# Substitutions in a minibinder against a DUF7693 domain-containing protein

Target, a DUF7693 domain-containing protein: MPPLTAREVYQQLRDAALEVRLLKRLDEQPEPGQIQVDIEGWLLTLDFEGTRLRHCQHCQSPDGREGVLDSWQRYGTDPVSLLSTWELAQIERLSTALTQ

Starting minibinder, 92 residues: HLSEKEFEELVYRIAKKHLTKMLRRFGISEARIELKVENASYAYVHSPSPEEFRKLVVTALVKLAEMLGLSVEEMRKAAEEFLDAFLKEIGN

Co-folded model of the target and the binder:
């Protein structure tokens, strides 16, 4: 199966920022500063510095395709870098907020 | 004629007017309404067409209705009424 592109992962984050897709924070914390989220079956590991989202480390689609930061960066991309300032702030709010 | 910022402020004001009126009918909190106004304003400015904007708004409001245990059918109808009023006033 082809790996996920940065743009495919960005699209999920954009839909979540607009609340067209529901984002749920998962309880697992793989490492300090990492938050796992579920966007309607898309599983993302997000790297935070404090409250600021820096990178998407990993994503798995519902059909099992995967993407990793190292692969995206070889093409000079990162799903998080594709977010607008407003979209980024929305994801930061949704990922760090207590239950809505 | 309008700067980009002035246009964005206009879109926000019109969305706030119509969306606040509609969502209050469902008893939705002012804090949640404000978030939906921001989402709709952003979506209008950054959607490639009025048709994509309609689709996004209806989807988001239906999801809100499902989350709050409100009638999806009533929300969908109200969303279309909002869209008609908003798009008419903004000039689409």
């Amino acid at each position: 199966m082809p790996p996920l592109t940065a743009r495919e992962v960005y699209q999920q984050l954009r839909d979540a920022a607009l609340e067209v897709r529901l984002l749920k924070r998962l309880d697992e914390q793989p490492e300090p500063g990492q938050i796992q989220v579920d966007i309607e079956g898309w599983l993302l590991t997000l790297d935070f510095e404090g409250t600021r989202l820096r990178h998407c480390q990993h994503c798995q689609s519902p059909d099992g395709r995967e993407g990793v930061l190292d692969s995206w960066q070889r093409y000079g991309t990162d799903p998080v870098s594709l977010l607008s300032t407003w979209e980024l702030a929305q994801i930061e709010r949704l990922s760090t907020a207590l239950t809505q | 004629h309008l700067s980009e910022k002035e246009f964005e402020e206009l879109v926000y004001r019109i969305a706030k007017k119509h969306l606040t009126k509609m969502l209050r009918r469902f008893g939705i909190s002012e804090a949640r309404i404000e978030l939906k106004v921001e989402n709709a304003s952003y979506a209008y400015v950054h959607s490639p067409s009025p048709e994509e904007f309609r689709k996004l708004v209806v989807t988001a409001l239906v999801k809100l209705a499902e989350m709050l245990g409100l009638s999806v059918e009533e929300m969908r109808k109200a969303a279309e009424e909002f869209l008609d009023a908003f798009l008419k006033e903004i000039g689409n």

The site on the target has two main patches. One centres on the loop residues E19 and V20, with L18 and E40 nearby. The other is a helical surface bearing W86, E87, Q90 and R93, with S84 in the adjoining loop.

Helix 2 of the binder reaches both. Its L35 lies against target R93, K36 forms a salt bridge with target E19, and N39 hydrogen-bonds to target E19 and Q90 while resting on W86. Binder Y42 hydrogen-bonds to target S84 and E87 and lies against W86 and E87. From helix 3, binder L56, T59 and K63 gather around target V20, and K63 also pairs with target E40.

All structures and effects here come from comparing computer predictions, and none is measured. Each trial is compared with the reference, the best design up to that point.

## Trial 1: A60→Y

Binder A60, in helix 3, only grazes target L18, E19 and V20. With tyrosine in its place, predicted binding is sharply reduced, and the starting design remains the reference.

The model cannot place this variant on the target with confidence, so there are no new contacts to read. A plausible explanation is that a large, rigid ring does not fit between the helix and the target loop.

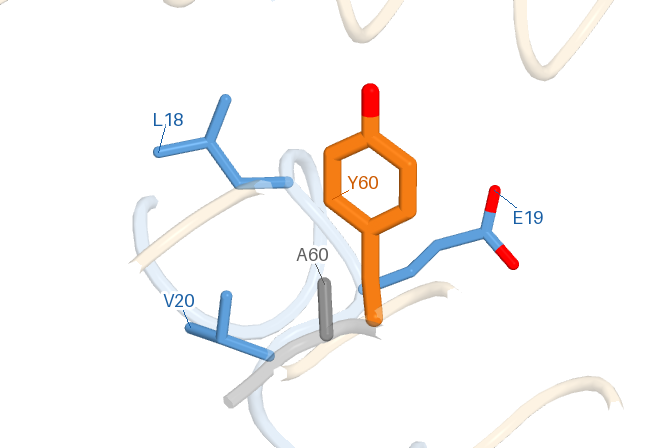
A60→Y beside target L18, E19 and V20, with the old side chain in gray, the new one in orange and target residues in blue. In every panel, a dashed line is a polar contact in that particular model; only those that persist from model to model count as bonds in the text.

## Trial 2: T59→Y

The neighbouring binder residue, T59, rests against target V20. Changing it to tyrosine makes the design far less likely to bind, by the model, and threonine stays.

No reliable bound arrangement emerges. Threonine is compact, and the much larger tyrosine may keep helix 3 from settling against V20.

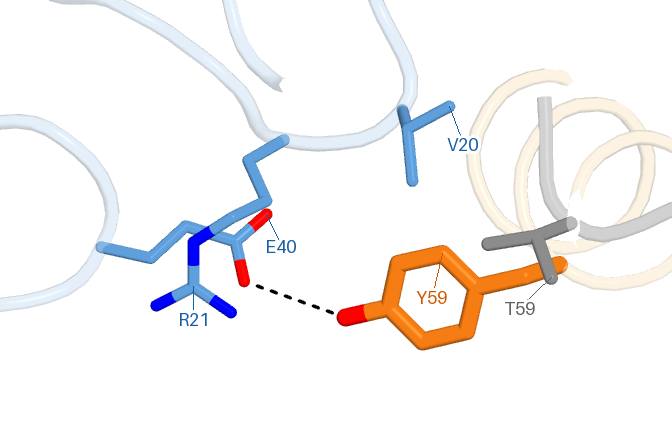
T59→Y with target V20, R21 and E40.

## Trial 3: L83→V

Binder L83 lies in helix 4 and has no consistent contact with the target. When it is shortened to valine, predicted affinity increases, and this variant becomes the reference.

V83 has no consistent target contact either, so the interface does not explain the gain. An effect on how the binder's own helices fit together is possible.

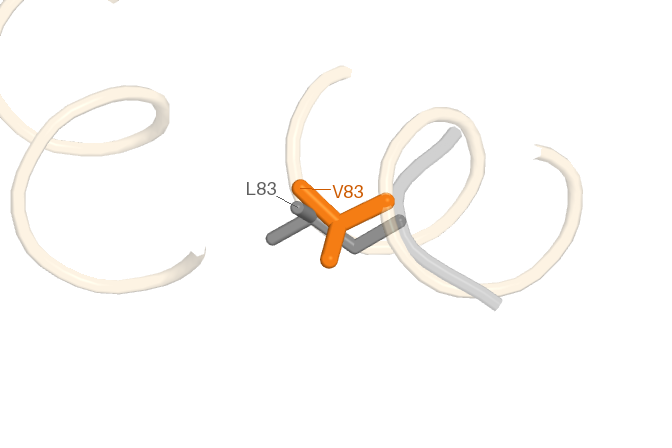
L83→V, with no target residue near enough to be drawn.

## Trial 4: Y42→I

Isoleucine replaces binder Y42, which hydrogen-bonds to target S84 and E87 and lies against W86 and E87. The variant comes out far behind in the prediction and is set aside.

The model finds no dependable way to dock it. Isoleucine is hydrophobic but has neither a hydroxyl group nor a flat ring, so it probably gives up both the hydrogen bonds and much of the packing.

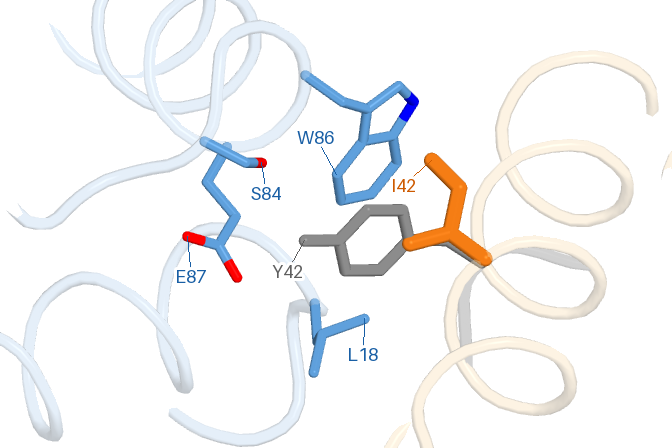
Y42→I laid onto the reference's pose, with target L18, S84, W86 and E87.

## Trial 5: Y42→V

The same binder tyrosine, with its links to target S84, W86 and E87, now becomes valine. Predicted affinity decreases greatly, and Y42 is retained.

The complex is again too uncertain to interpret. Valine is shorter than isoleucine and equally unable to make side-chain hydrogen bonds, so it likely falls short of the surface that tyrosine reaches.

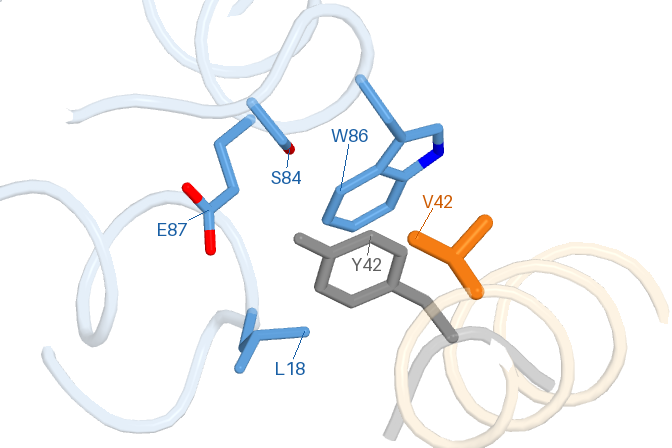
Y42→V with target L18, S84, W86 and E87.

## Trial 6: K63→R

Binder K63 in helix 3 forms a salt bridge with target E40, and arginine preserves its positive charge. This substitution is predicted to destabilize the complex, so the reference keeps lysine.

R63 still pairs with E40, lies against target V20 and hydrogen-bonds to the V20 backbone. These contacts do not account for the loss. The bulkier guanidinium group may be harder to accommodate, a reminder that additional contacts need not mean a better prediction.

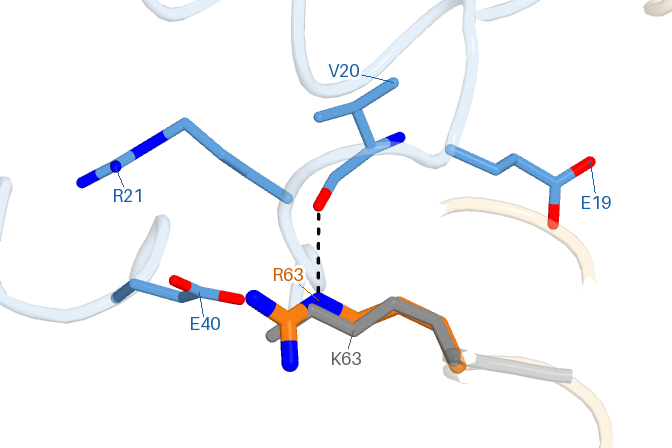
K63→R with target E19, V20, R21 and E40.

## Trial 7: E38→S

Binder E38, in helix 2, makes only glancing contact with target W86. With serine here, predicted binding is improved, and the new reference carries S38 along with V83.

S38 forms a hydrogen bond to W86. Its short side chain seems to put a hydroxyl within reach of the tryptophan, whose ring NH is a hydrogen-bond donor. Removing a negative charge near a patch that includes target E87 may also help.

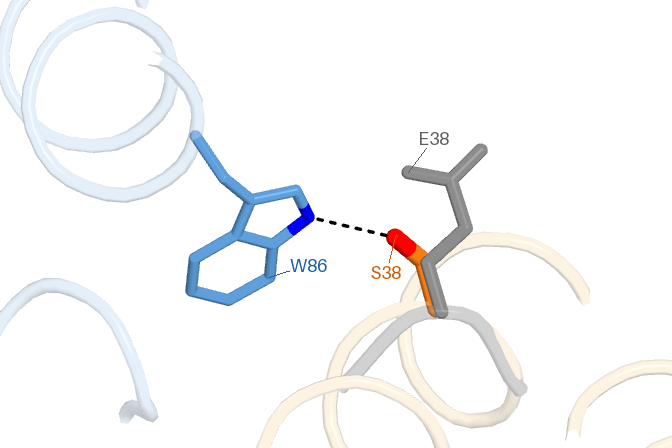
E38→S beside target W86.

## Trial 8: Y42→I with S38 present

Isoleucine is tried again at binder position 42, where the tyrosine still engages target S84, W86 and E87, now one helical turn from S38. The variant is much less likely to bind, by the model, and the reference stands.

As before, no trustworthy pose results. The serine's hydrogen bond apparently cannot make up for what the tyrosine supplies.

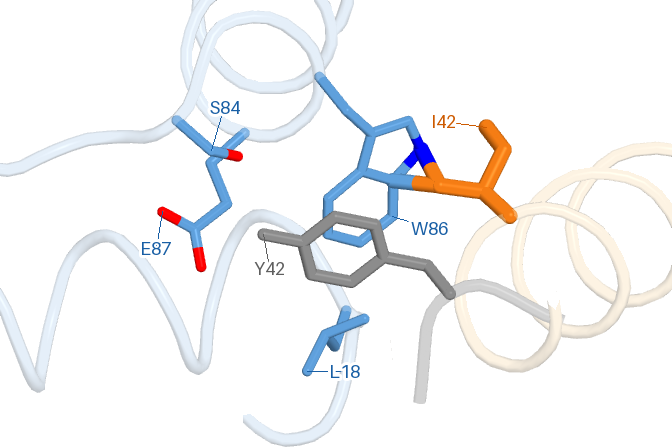
Y42→I with target L18, S84, W86 and E87.

## Trial 9: A60→R

In the current reference, binder A60 sits against target V20. An arginine here is predicted to destabilize the complex severely, and it is not kept.

The model cannot settle on a bound position. Although target E19 offers an opposite charge nearby, the broad, strongly hydrated end of arginine may be difficult to fit against L18 and V20.

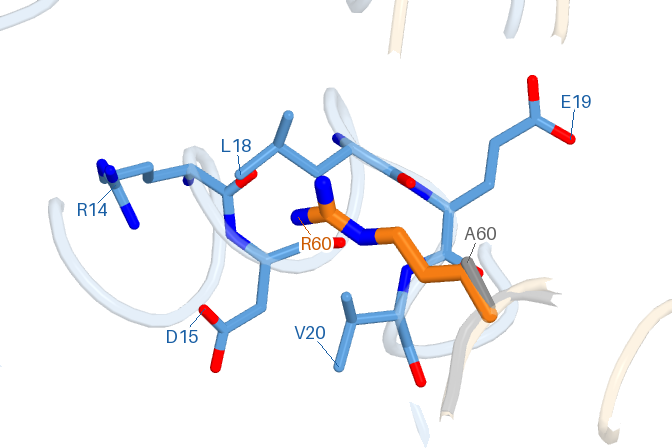
A60→R laid onto the reference's pose, with target R14, D15, L18, E19 and V20.

## Trial 10: E52→Y

Binder E52 in helix 3 has no persistent contact with the target. Replacing it with tyrosine leaves predicted binding essentially unchanged, and the reference keeps E52.

Y52 just brushes target R14. The position appears to lie at the rim of the interface, where a large ring has room but little to hold on to.

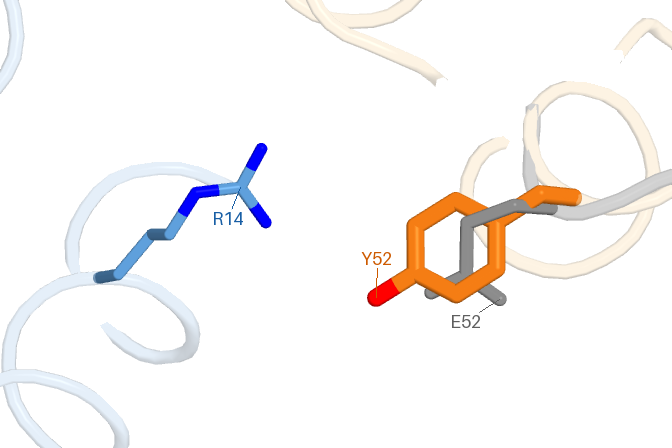
E52→Y near target R14.

## Trial 11: Y42→L

Leucine takes the place of binder Y42, the partner of target S84, W86 and E87. Predicted binding is greatly reduced, so tyrosine remains.

There is no credible complex to inspect. Leucine suits a helix better than the β-branched isoleucine and valine do, which suggests that their problem goes beyond helix preference. All three lack the ring and its hydroxyl.

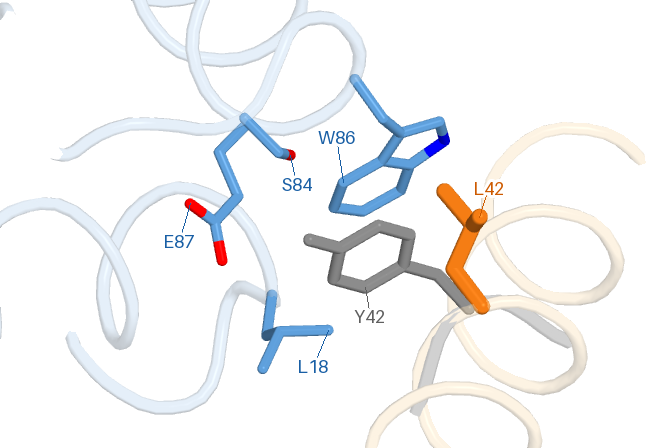
Y42→L laid onto the reference's pose, with target L18, S84, W86 and E87.

## Trial 12: K63→N

Binder K63, which lies along target V20 and pairs with E40, becomes the shorter, neutral asparagine. The variant comes out about level in the prediction, and K63 stays.

N63 trades the salt bridge for hydrogen bonds to the backbone of target E19 and V20. Binder N39 also changes partners, losing its hydrogen bonds to target E19 and Q90 while touching L18 and bonding to its backbone. The gains and losses may roughly cancel, so the salt bridge appears replaceable.

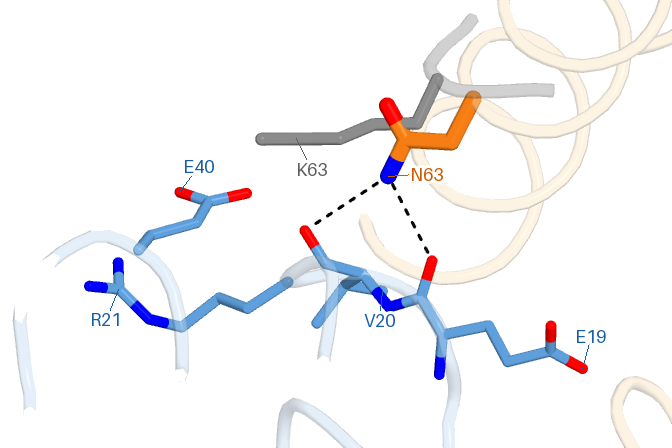
K63→N with target E19, V20, R21 and E40.

## Trial 13: Y42→N

A polar residue, asparagine, now replaces binder Y42 opposite target S84, W86 and E87. Predicted affinity decreases steeply, and the substitution is dropped.

The binder's placement is once more uncertain. Asparagine can form hydrogen bonds, but it is short and has little surface to lay against W86. Polarity alone seems no more sufficient here than hydrophobicity alone.

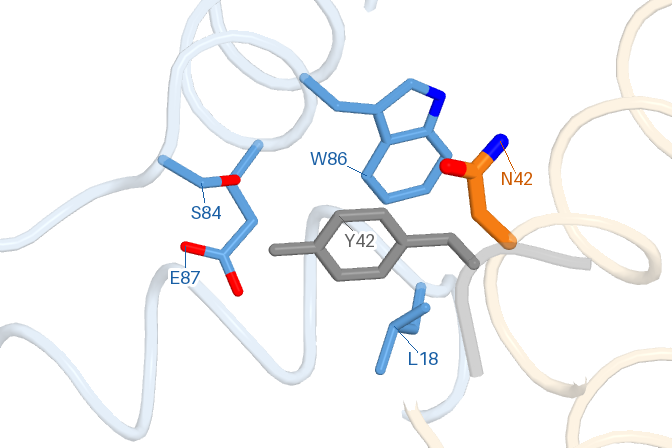
Y42→N with target L18, S84, W86 and E87.

## Trial 14: A60→M

Binder A60, in contact with target V20, is lengthened to methionine. This design comes out ahead in the prediction and becomes the reference, with M60 joining S38 and V83.

M60 lies against target E19. Methionine is slender, flexible and uncharged, so it can probably follow the loop's surface in a way that tyrosine and arginine cannot. Their results evidently do not mean that the position must stay small.

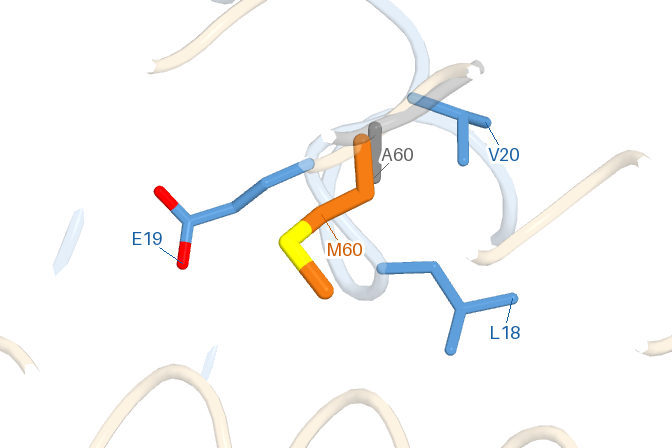
A60→M with target L18, E19 and V20.

## Trial 15: M67→R

Further along helix 3, binder M67 touches Q100, the last residue of the target chain. With arginine substituted, predicted affinity stays about the same, and methionine is retained.

R67 rests on Q100 as well. Either long side chain seems able to make this contact, with charge mattering little.

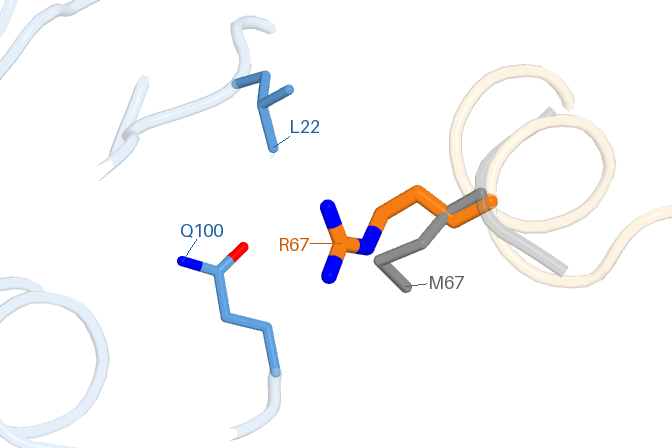
M67→R with target L22 and Q100.

## Trial 16: M60→Q

Binder M60, lying against target E19, is exchanged for glutamine, which is similar in length but polar. The variant is less likely to bind, by the model, and M60 stays.

Q60 only skims target L18, E19 and V20. Binder N39 loses its hydrogen bonds to E19 and Q90, instead touching L18 and bonding to its backbone, and binder L56 also meets L18. A similar N39 shift accompanies K63→N without a net penalty, so the loss of methionine's nonpolar packing is the likelier cause.

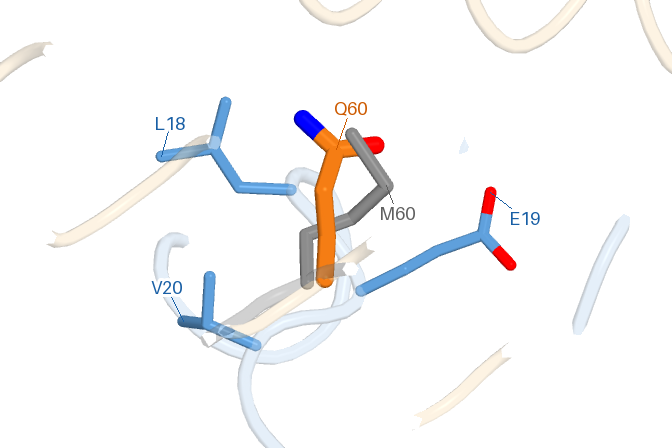
M60→Q with target L18, E19 and V20.

## Trial 17: T59→V

Binder T59, against target V20, becomes valine, which has nearly the same shape with a methyl in place of the hydroxyl. Predicted binding is about unchanged, and the reference keeps threonine.

V59 makes the same contact with V20. Taken with T59→Y, this suggests that compact shape matters more here than the hydroxyl does.

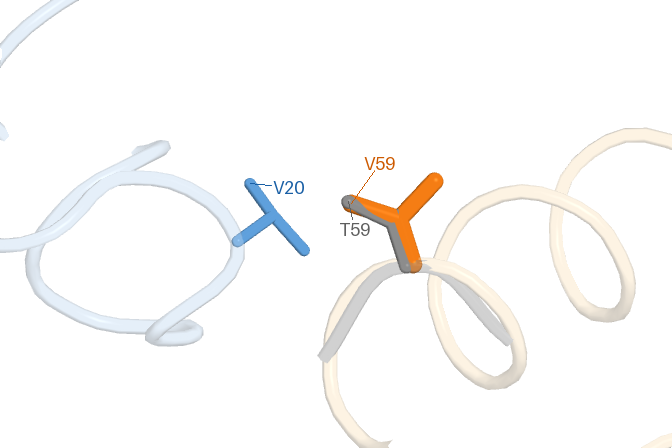
T59→V beside target V20.

## The final design: E38→S, A60→M and L83→V

The best design overall is the one from trial 14: HLSEKEFEELVYRIAKKHLTKMLRRFGISEARIELKVSNASYAYVHSPSPEEFRKLVVTMLVKLAEMLGLSVEEMRKAAEEFVDAFLKEIGN

It comes out far ahead of the starting design in the prediction, and the model is confident of its interface.

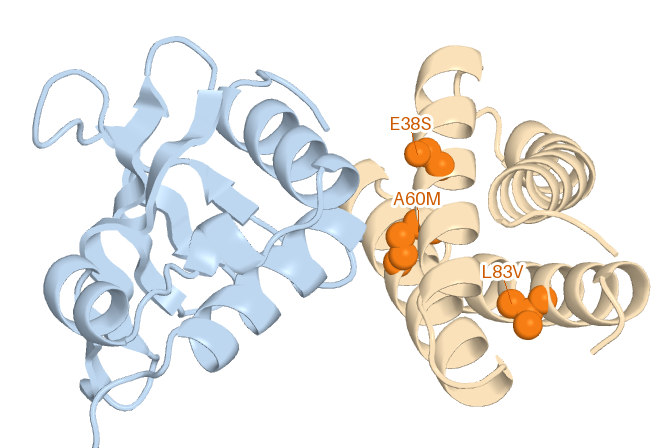
The whole final complex, with the target in pale blue, the binder in pale orange and the side chains changed by E38→S, A60→M and L83→V as orange spheres.

## What this target wants from a binder

Around target W86, the predictions favor close packing combined with well-placed hydrogen bonds from helix 2. Binder Y42 supplies both, and replacing it with isoleucine, valine, leucine or asparagine greatly reduces predicted binding. A small hydrogen-bonding serine is favored over glutamate at position 38. Binder L35, K36 and N39 complete this face through target R93, E19, Q90 and W86, though no trial varies them.

Around target E19 and V20, the predictions favor a close fit from helix 3. Alongside binder L56, that means a compact threonine or valine at 59 and a flexible, nonpolar methionine at 60. They disfavor tyrosine at either position, and arginine or glutamine at 60. Position 63 accepts lysine pairing with target E40 or asparagine bonding to the loop backbone, while arginine comes out behind.

Binder positions 52 and 67 tolerate the one substitution tried at each. Away from the interface, the predictions favor valine over leucine at binder position 83, for a reason the contacts do not reveal.